# Design review: a minibinder against TsaE

The target was the tRNA threonylcarbamoyladenosine biosynthesis protein TsaE from the Parcubacteria group, or possibly one domain of it.

Target sequence: MFERLEIVTKTADETKKTAAALGIELKRERRQINALIIALEGHLGSGKTTFIQGLAEGMGVKENVLSPTFLILKQFFLKSGRYKNLYHIDAYRLKNPGEMIELGFKDLINDPENIIVIEWADKIRKILLKDTIWIKFYNLGGDKRKILINLKLKIQNSKP

Starting binder sequence: MTIREEYREAARQVSAALNRLIDLKEAARKAGDPELEREAEEAVDRYILVFAFLFGLRVDVPDD

Co-folded model of the target and the binder:
Amino acid sequence: MFERLEIVTKTADETKKTAAALGIELKRERRQINALIIALEGHLGSGKTTFIQGLAEGMGVKENVLSPTFLILKQFFLKSGRYKNLYHIDAYRLKNPGEMIELGFKDLINDPENIIVIEWADKIRKILLKDTIWIKFYNLGGDKRKILINLKLKIQNSKP
Amino acid sequence: MTIREEYREAARQVSAALNRLIDLKEAARKAGDPELEREAEEAVDRYILVFAFLFGLRVDVPDD
Repeated sequence: MFERLEIVTKTADETKKTAAALGIELKRERRQINALIIALEGHLGSGKTTFIQGLAEGMGVKENVLSPTFLILKQFFLKSGRYKNLYHIDAYRLKNPGEMIELGFKDLINDPENIIVIEWADKIRKILLKDTIWIKFYNLGGDKRKILINLKLKIQNSKP
Repeated sequence: MTIREEYREAARQVSAALNRLIDLKEAARKAGDPELEREAEEAVDRYILVFAFLFGLRVDVPDD
């Protein structure tokens, strides 16, 4: 059902470079109805924050990208490409998905100009779209990280 | 093979090749060969672009 891309990085720089390349490719992504959701899961120290920094950089974000653990949600404006907004969500402190709904999450996911990157996304899995891109992070010891991207294939030329 | 199966195989092979190139870079570093390490890093960077391109080529499969 899902297709997999996998990389085992040996350094934070490799993780960041990979994420930046993915961010550049996301500028070309085409969404028609809903936001693109990228859901990150993995233990503390597994490389998620480094990945998000690289991804945001590849999409043209110039400011520092820090996990918004206490704010839960931060918005960045994108100057070019298909998407106009990058939302960075950290679900770590959420007790349930309903708290995310109260923050206006439904409006965010219904806007195709949004890319939404979610740390600790397993906590709100029930309210995520079926075509969410799941990225799993594994700490393999030392500086080694495994990054596993699970995504649905999209038929570019299909019509309804 | 279907388009999905062809894509899945391409993704597997690119992922494997990229990981092998990262291993080569690490081996060069451990061997104290900075020129080989730099050459391997350039290869890694090029394969990262191919890896990312495959990510961008996503193909939706209808849900049941």

All structures and changes in binding were computational predictions, with nothing measured.

## 1. Y7I+I48M

Y7I+I48M was predicted to weaken binding greatly relative to the starting design, which remained the incumbent. On binder helix 1, Y7 had rested against target E3 and L153, whereas the smaller isoleucine found no steady partner. On helix 2, M48 kept target K17 and added E14 and T18, but that wider reach did not rescue the variant.

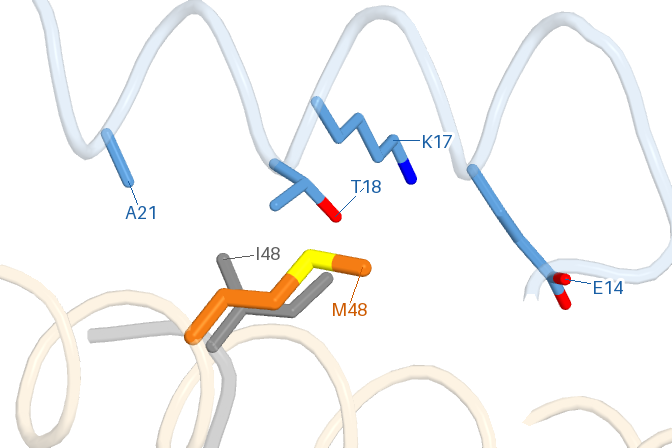
I48M beside target E14, K17, T18 and A21, with the old side chain gray, the new one orange and target residues blue. Each close-up shows one of several predicted models, with close polar atoms joined by dashes; the text counts only contacts that most of the models share.

## 2. N19H+I48Y

N19H+I48Y scored far below the incumbent. On helix 1, histidine preserved the hydrogen bond from N19 to the backbone of target V8 but gave up its packing against I7 and V8. Y48 touched target K17 and T18, while binder S15 and L18 lost their hold on target E6 and I7. The bulkier rings may have lifted helix 1 from that strand.

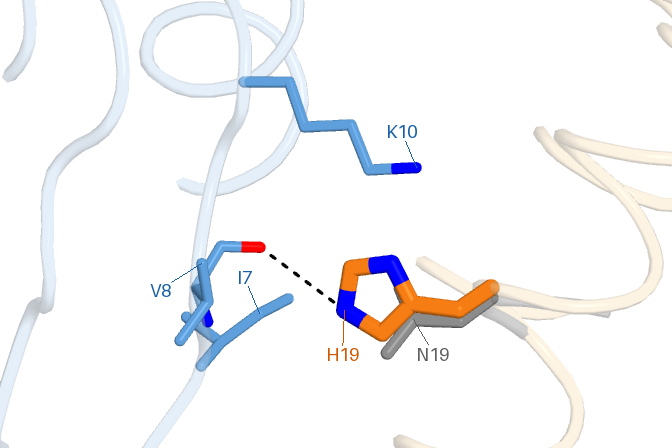
N19H near target I7, V8 and K10, with the old binder laid onto the new pose.

## 3. A11Y+K25A

Predicted binding was sharply reduced by A11Y+K25A. Both sat on helix 1, where A11 had touched target L5 and K25 had formed a salt bridge with target E14. No reliable pose emerged, so crowding by tyrosine and loss of the charge pair were only plausible explanations.

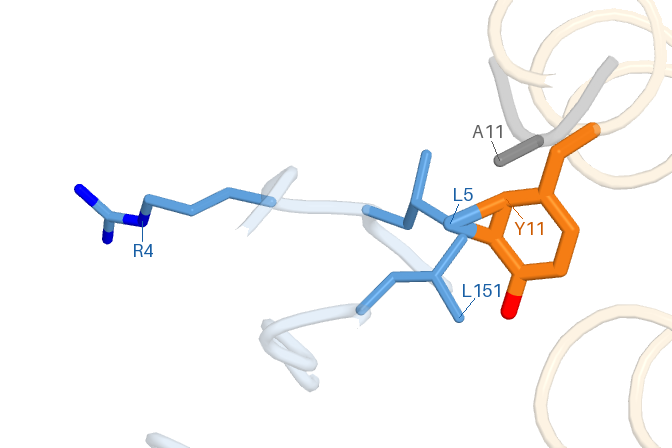
A11Y with target R4, L5 and L151.

## 4. S15E+F53M

S15E+F53M was predicted to destabilize the complex. Glutamate retained serine's hydrogen bond to the backbone of target E6, but its packing moved from E6 to L5. On helix 2, M53 leaned on target E25, which F53 had only grazed. Binder R4 lost its salt bridge to target E3, and neither replacement could be blamed alone.

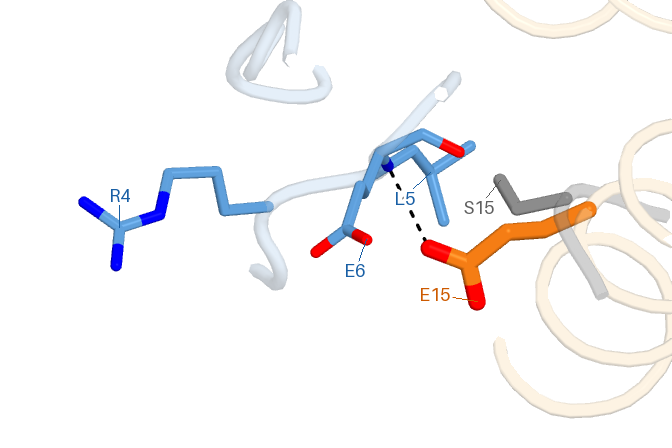
S15E alongside target R4, L5 and E6.

## 5. F53V+D63P

F53V+D63P scored above the incumbent and replaced it. V53 merely brushed target E25, much as phenylalanine had brushed E25 and R28. In the binder's terminal loop, position 63 exchanged a faint contact with target K152 for one with I155. These marginal contacts did not explain the gain.

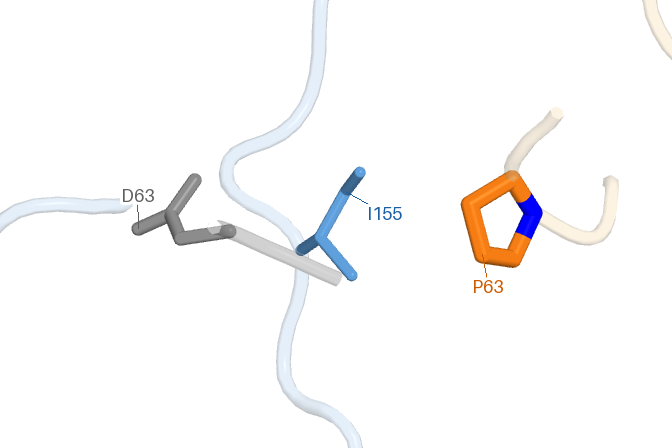
D63P near target I155, with the old binder superimposed on the new pose.

## 6. S15A+V53N

S15A+V53N was predicted to be damaging. Lacking serine's hydroxyl, A15 lost the hydrogen bond to the backbone of target E6 and scarcely reached the strand. N53 stayed peripheral, near target E25 and R28. Position 15 seemed the likelier cause, although binder N19 picked up a hydrogen bond to the same backbone.

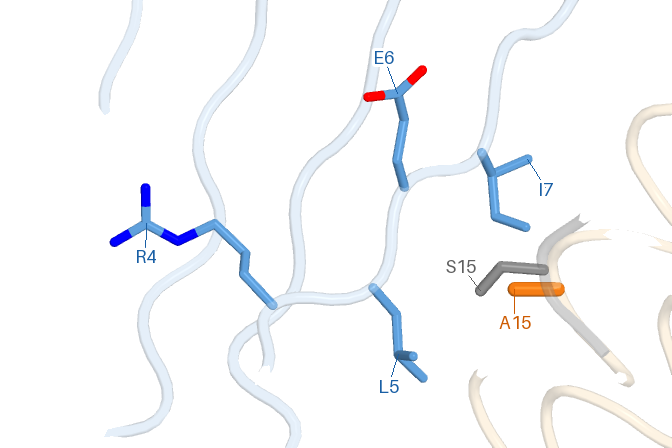
S15A facing target R4, L5, E6 and I7.

## 7. A11V+F55I

With A11V+F55I, predicted binding was greatly reduced. V11 kept alanine's contact with target L5. On helix 2, F55 had nestled among target L22, L26, I133 and I149; isoleucine kept only L22 of these and turned to L5 and L151. The shorter, branched side chain probably filled this hydrophobic patch less well than the ring.

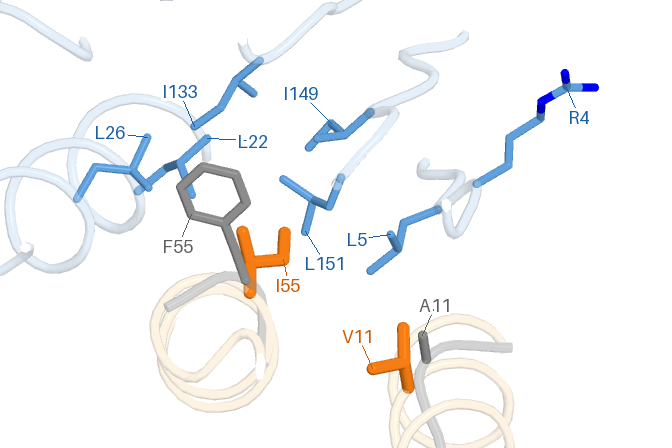
F55I and A11V among target R4, L5, L22, L26, I133, I149 and L151.

## 8. S15V+F51L

The S15V+F51L variant scored far below the incumbent. Valine lay against target L5 and E6 but could not supply serine's hydrogen bond. F51 on helix 2 had spanned target L5, E6, I7, T18 and I149, whereas leucine reached only I7. The ring's breadth appeared useful for bridging the target's strands and helix.

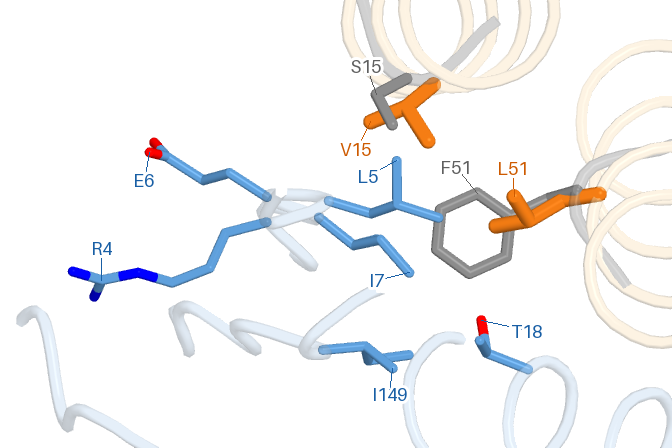
F51L and S15V with target R4, L5, E6, I7, T18 and I149.

## 9. E26D+G56R

E26D+G56R was predicted to strengthen binding, and both replacements were carried forward. On helix 1, E26 had lacked a steady partner, but the shorter aspartate formed a salt bridge with target K10. On helix 2, G56 had hardly reached target E25; arginine paired with that carboxylate and lay along E25, R28 and E29. The added contacts apparently outweighed the nearby positive charge of target R28, though each replacement's share was unknown.

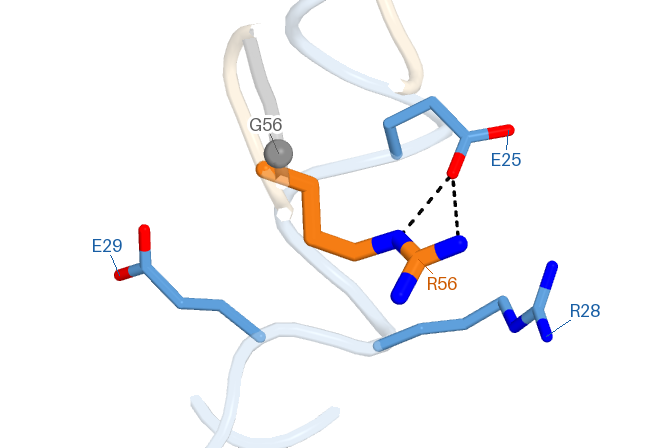
G56R beside target E25, R28 and E29.

## 10. D23E+R56P

D23E+R56P was predicted to destabilize the complex severely. E23 on helix 1 maintained aspartate's salt bridge to target K10. P56 still touched target E25, but lost the charge pairing and the reach to R28 and E29. The pose shifted, possibly because proline, which lacks a backbone amide hydrogen, disturbed helix 2.

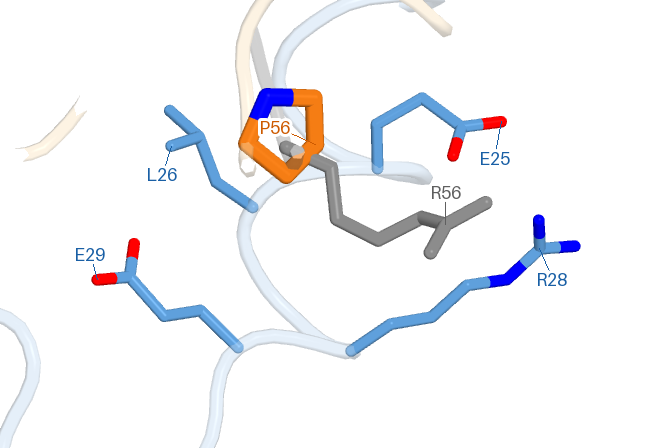
R56P near target E25, L26, R28 and E29.

## 11. D45G+F55K

D45G+F55K was predicted to be highly damaging. On helix 2, glycine removed the salt bridge from D45 to target K17, and lysine abandoned the hydrophobic patch held by F55, only skimming target K152. The binder adopted a different pose. The cost of burying a charge, a more flexible helix, or both could have displaced it.

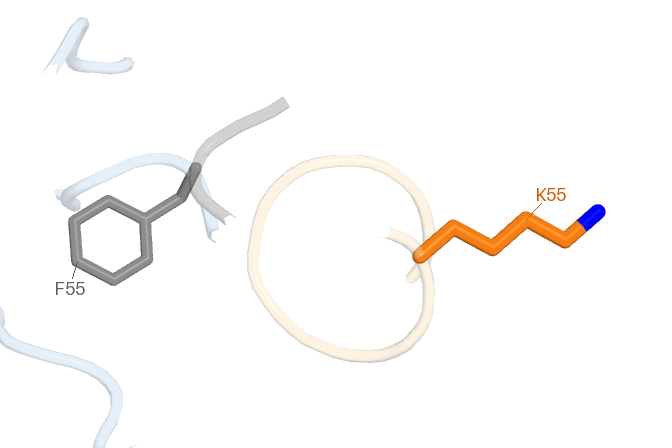
F55K with the old binder laid onto the new pose and no target residue close enough to draw.

## 12. L18R+D26H

L18R+D26H scored far below the incumbent. L18 on helix 1 had made a nonpolar contact with target I7, and D26 had paired with target K10. Arginine presumably suited the first site poorly, and histidine offered no negative charge for the second, but the pose was too uncertain to confirm either idea.

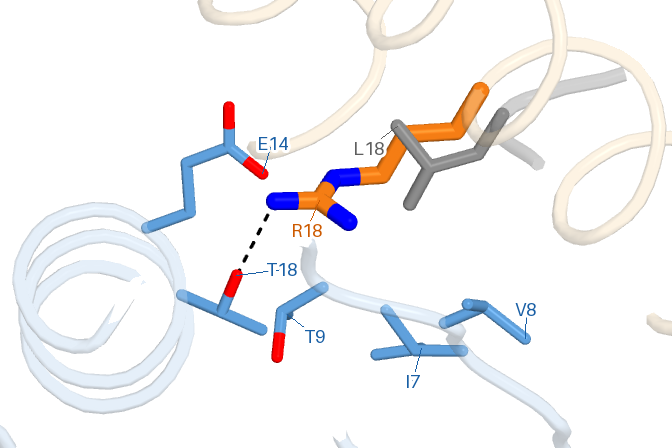
L18R with target I7, V8, T9, E14 and T18.

## 13. A11L+F51L

Predicted binding was reduced by A11L+F51L. L11 extended alanine's contact with target L5 to include L151, while L51 held target L5 and I7 but lost E6, T18 and I149. Binder S15 also let go of target E6. Extra bulk at position 11 seemingly could not make up for the missing ring.

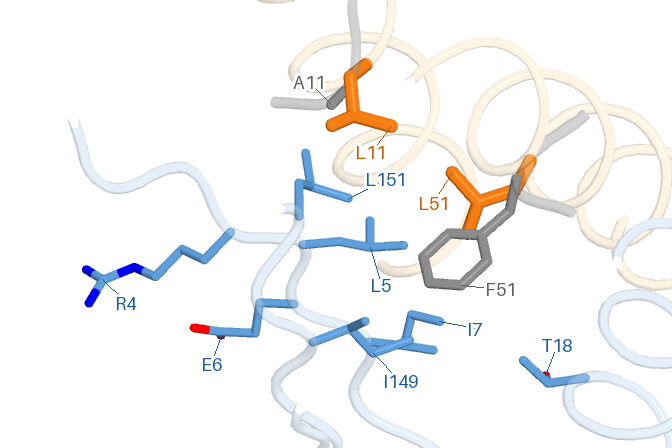
F51L and A11L among target R4, L5, E6, I7, T18, I149 and L151.

## 14. R8K+F55I

R8K+F55I was predicted to weaken binding. On helix 1, lysine still touched target E3 but lacked arginine's salt bridge to it and hydrogen bond to the backbone of target M1. I55 kept target L22, I149 and L151 while losing L5, L26 and I133. As in variant 7, isoleucine fell short of the last two, suggesting that they needed phenylalanine's reach.

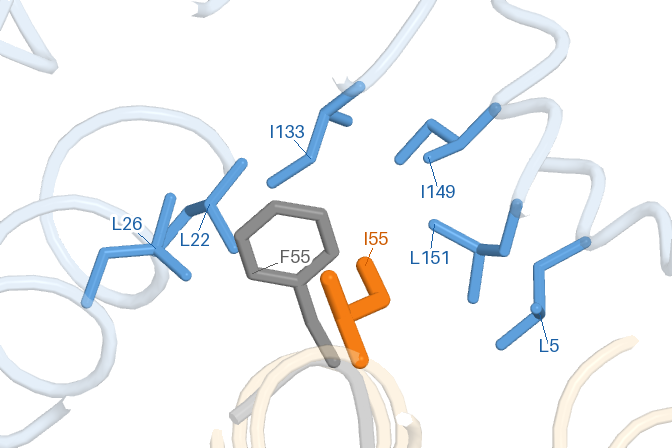
F55I among target L5, L22, L26, I133, I149 and L151.

## 15. R58K+P63H

For R58K+P63H, predicted binding was much reduced. R58, late in helix 2, had formed a salt bridge with target E29. Lysine instead lay against target E3, L151 and K152, near the last one's like charge. H63 lost proline's contact with target Q156 and only grazed K152. Conserving the charge at position 58 did not conserve its partner.

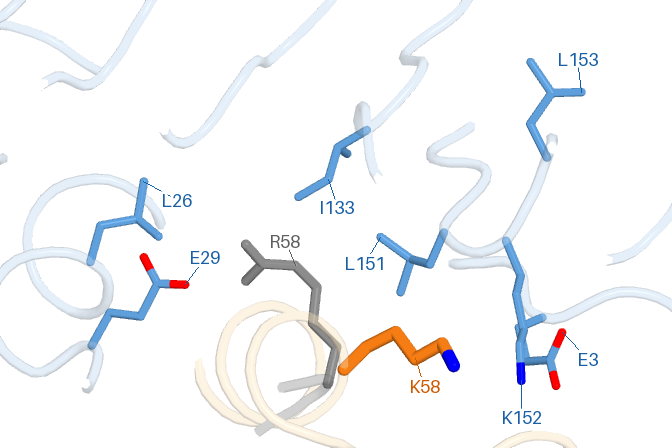
R58K with target E3, L26, E29, I133, L151, K152 and L153.

## 16. D45W+R58W

D45W+R58W was predicted to destabilize the complex greatly. The salt bridges from these positions to target K17 and E29 both disappeared. W45 made only glancing contact with target K17, and W58 settled against target L151 and K152. Aromatic bulk appeared a poor substitute for complementary charge.

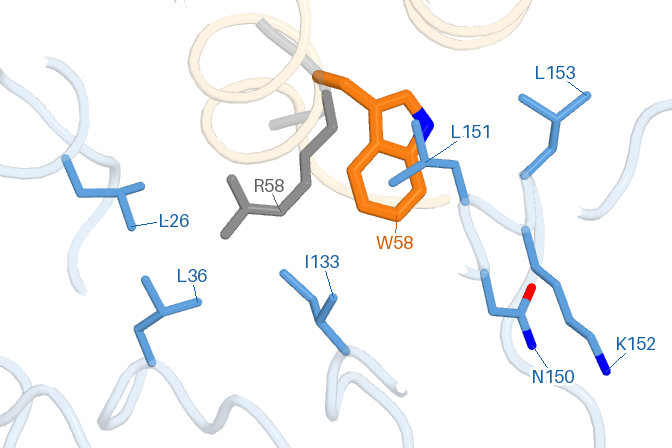
R58W near target L26, L36, I133, N150, L151, K152 and L153.

## 17. R4K+L18P

R4K+L18P scored far below the incumbent. Early in helix 1, binder R4 had paired with target E3, rested on L153 and hydrogen-bonded to the backbone of K154; binder L18 had covered target I7. The variant could not be placed reliably. Proline may have broken the helix, and lysine's own effect remained unresolved.

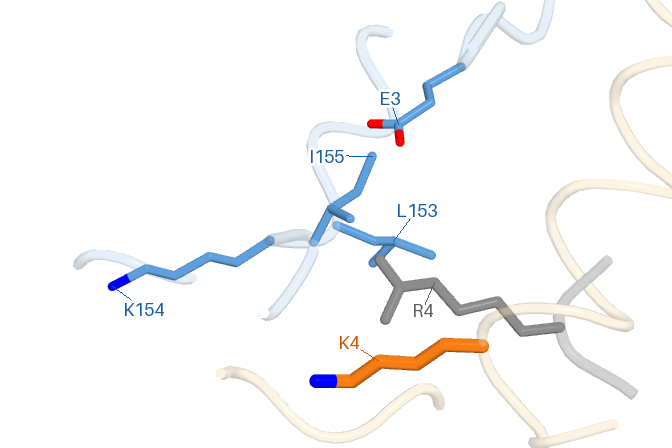
R4K beside target E3, L153, K154 and I155.

## The final design and what the predictions favored

The best design was variant 9, which carried E26D+F53V+G56R+D63P, scored far above the start and had a confidently predicted interface.

Final binder sequence: MTIREEYREAARQVSAALNRLIDLKDAARKAGDPELEREAEEAVDRYILVFAVLFRLRVDVPPD

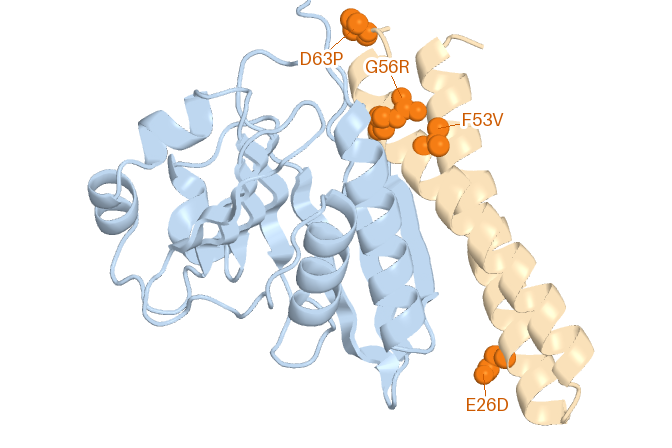
The whole final complex, with the target pale blue, the binder pale orange and side chains that differ from the start as orange spheres.

The predictions favored an aromatic center on binder helix 2, with F51 spanning target L5, I7, T18 and I149, and F55 reaching target L22, L26 and I133. Along the target's L5–V8 strand, they favored a small A11, a nonpolar L18, and compact S15 and N19 side chains that hydrogen-bonded to the backbone.

Around this center, the preference was for complementary charge. Binder D23 and D26 met target K10, binder D45 met target K17, and binder K25 met target E14. Binder R4 and R8 paired with target E3, while R56 and R58 paired with target E25 and E29, respectively. V53 and P63 were favored together, for no evident reason.

The predictions argued against shrinking either central phenylalanine, putting charges at nonpolar positions 18 or 55, enlarging position 11, introducing helical prolines, or trading salt bridges for bulk. Because replacements always came in pairs, each single-position preference remained an inference.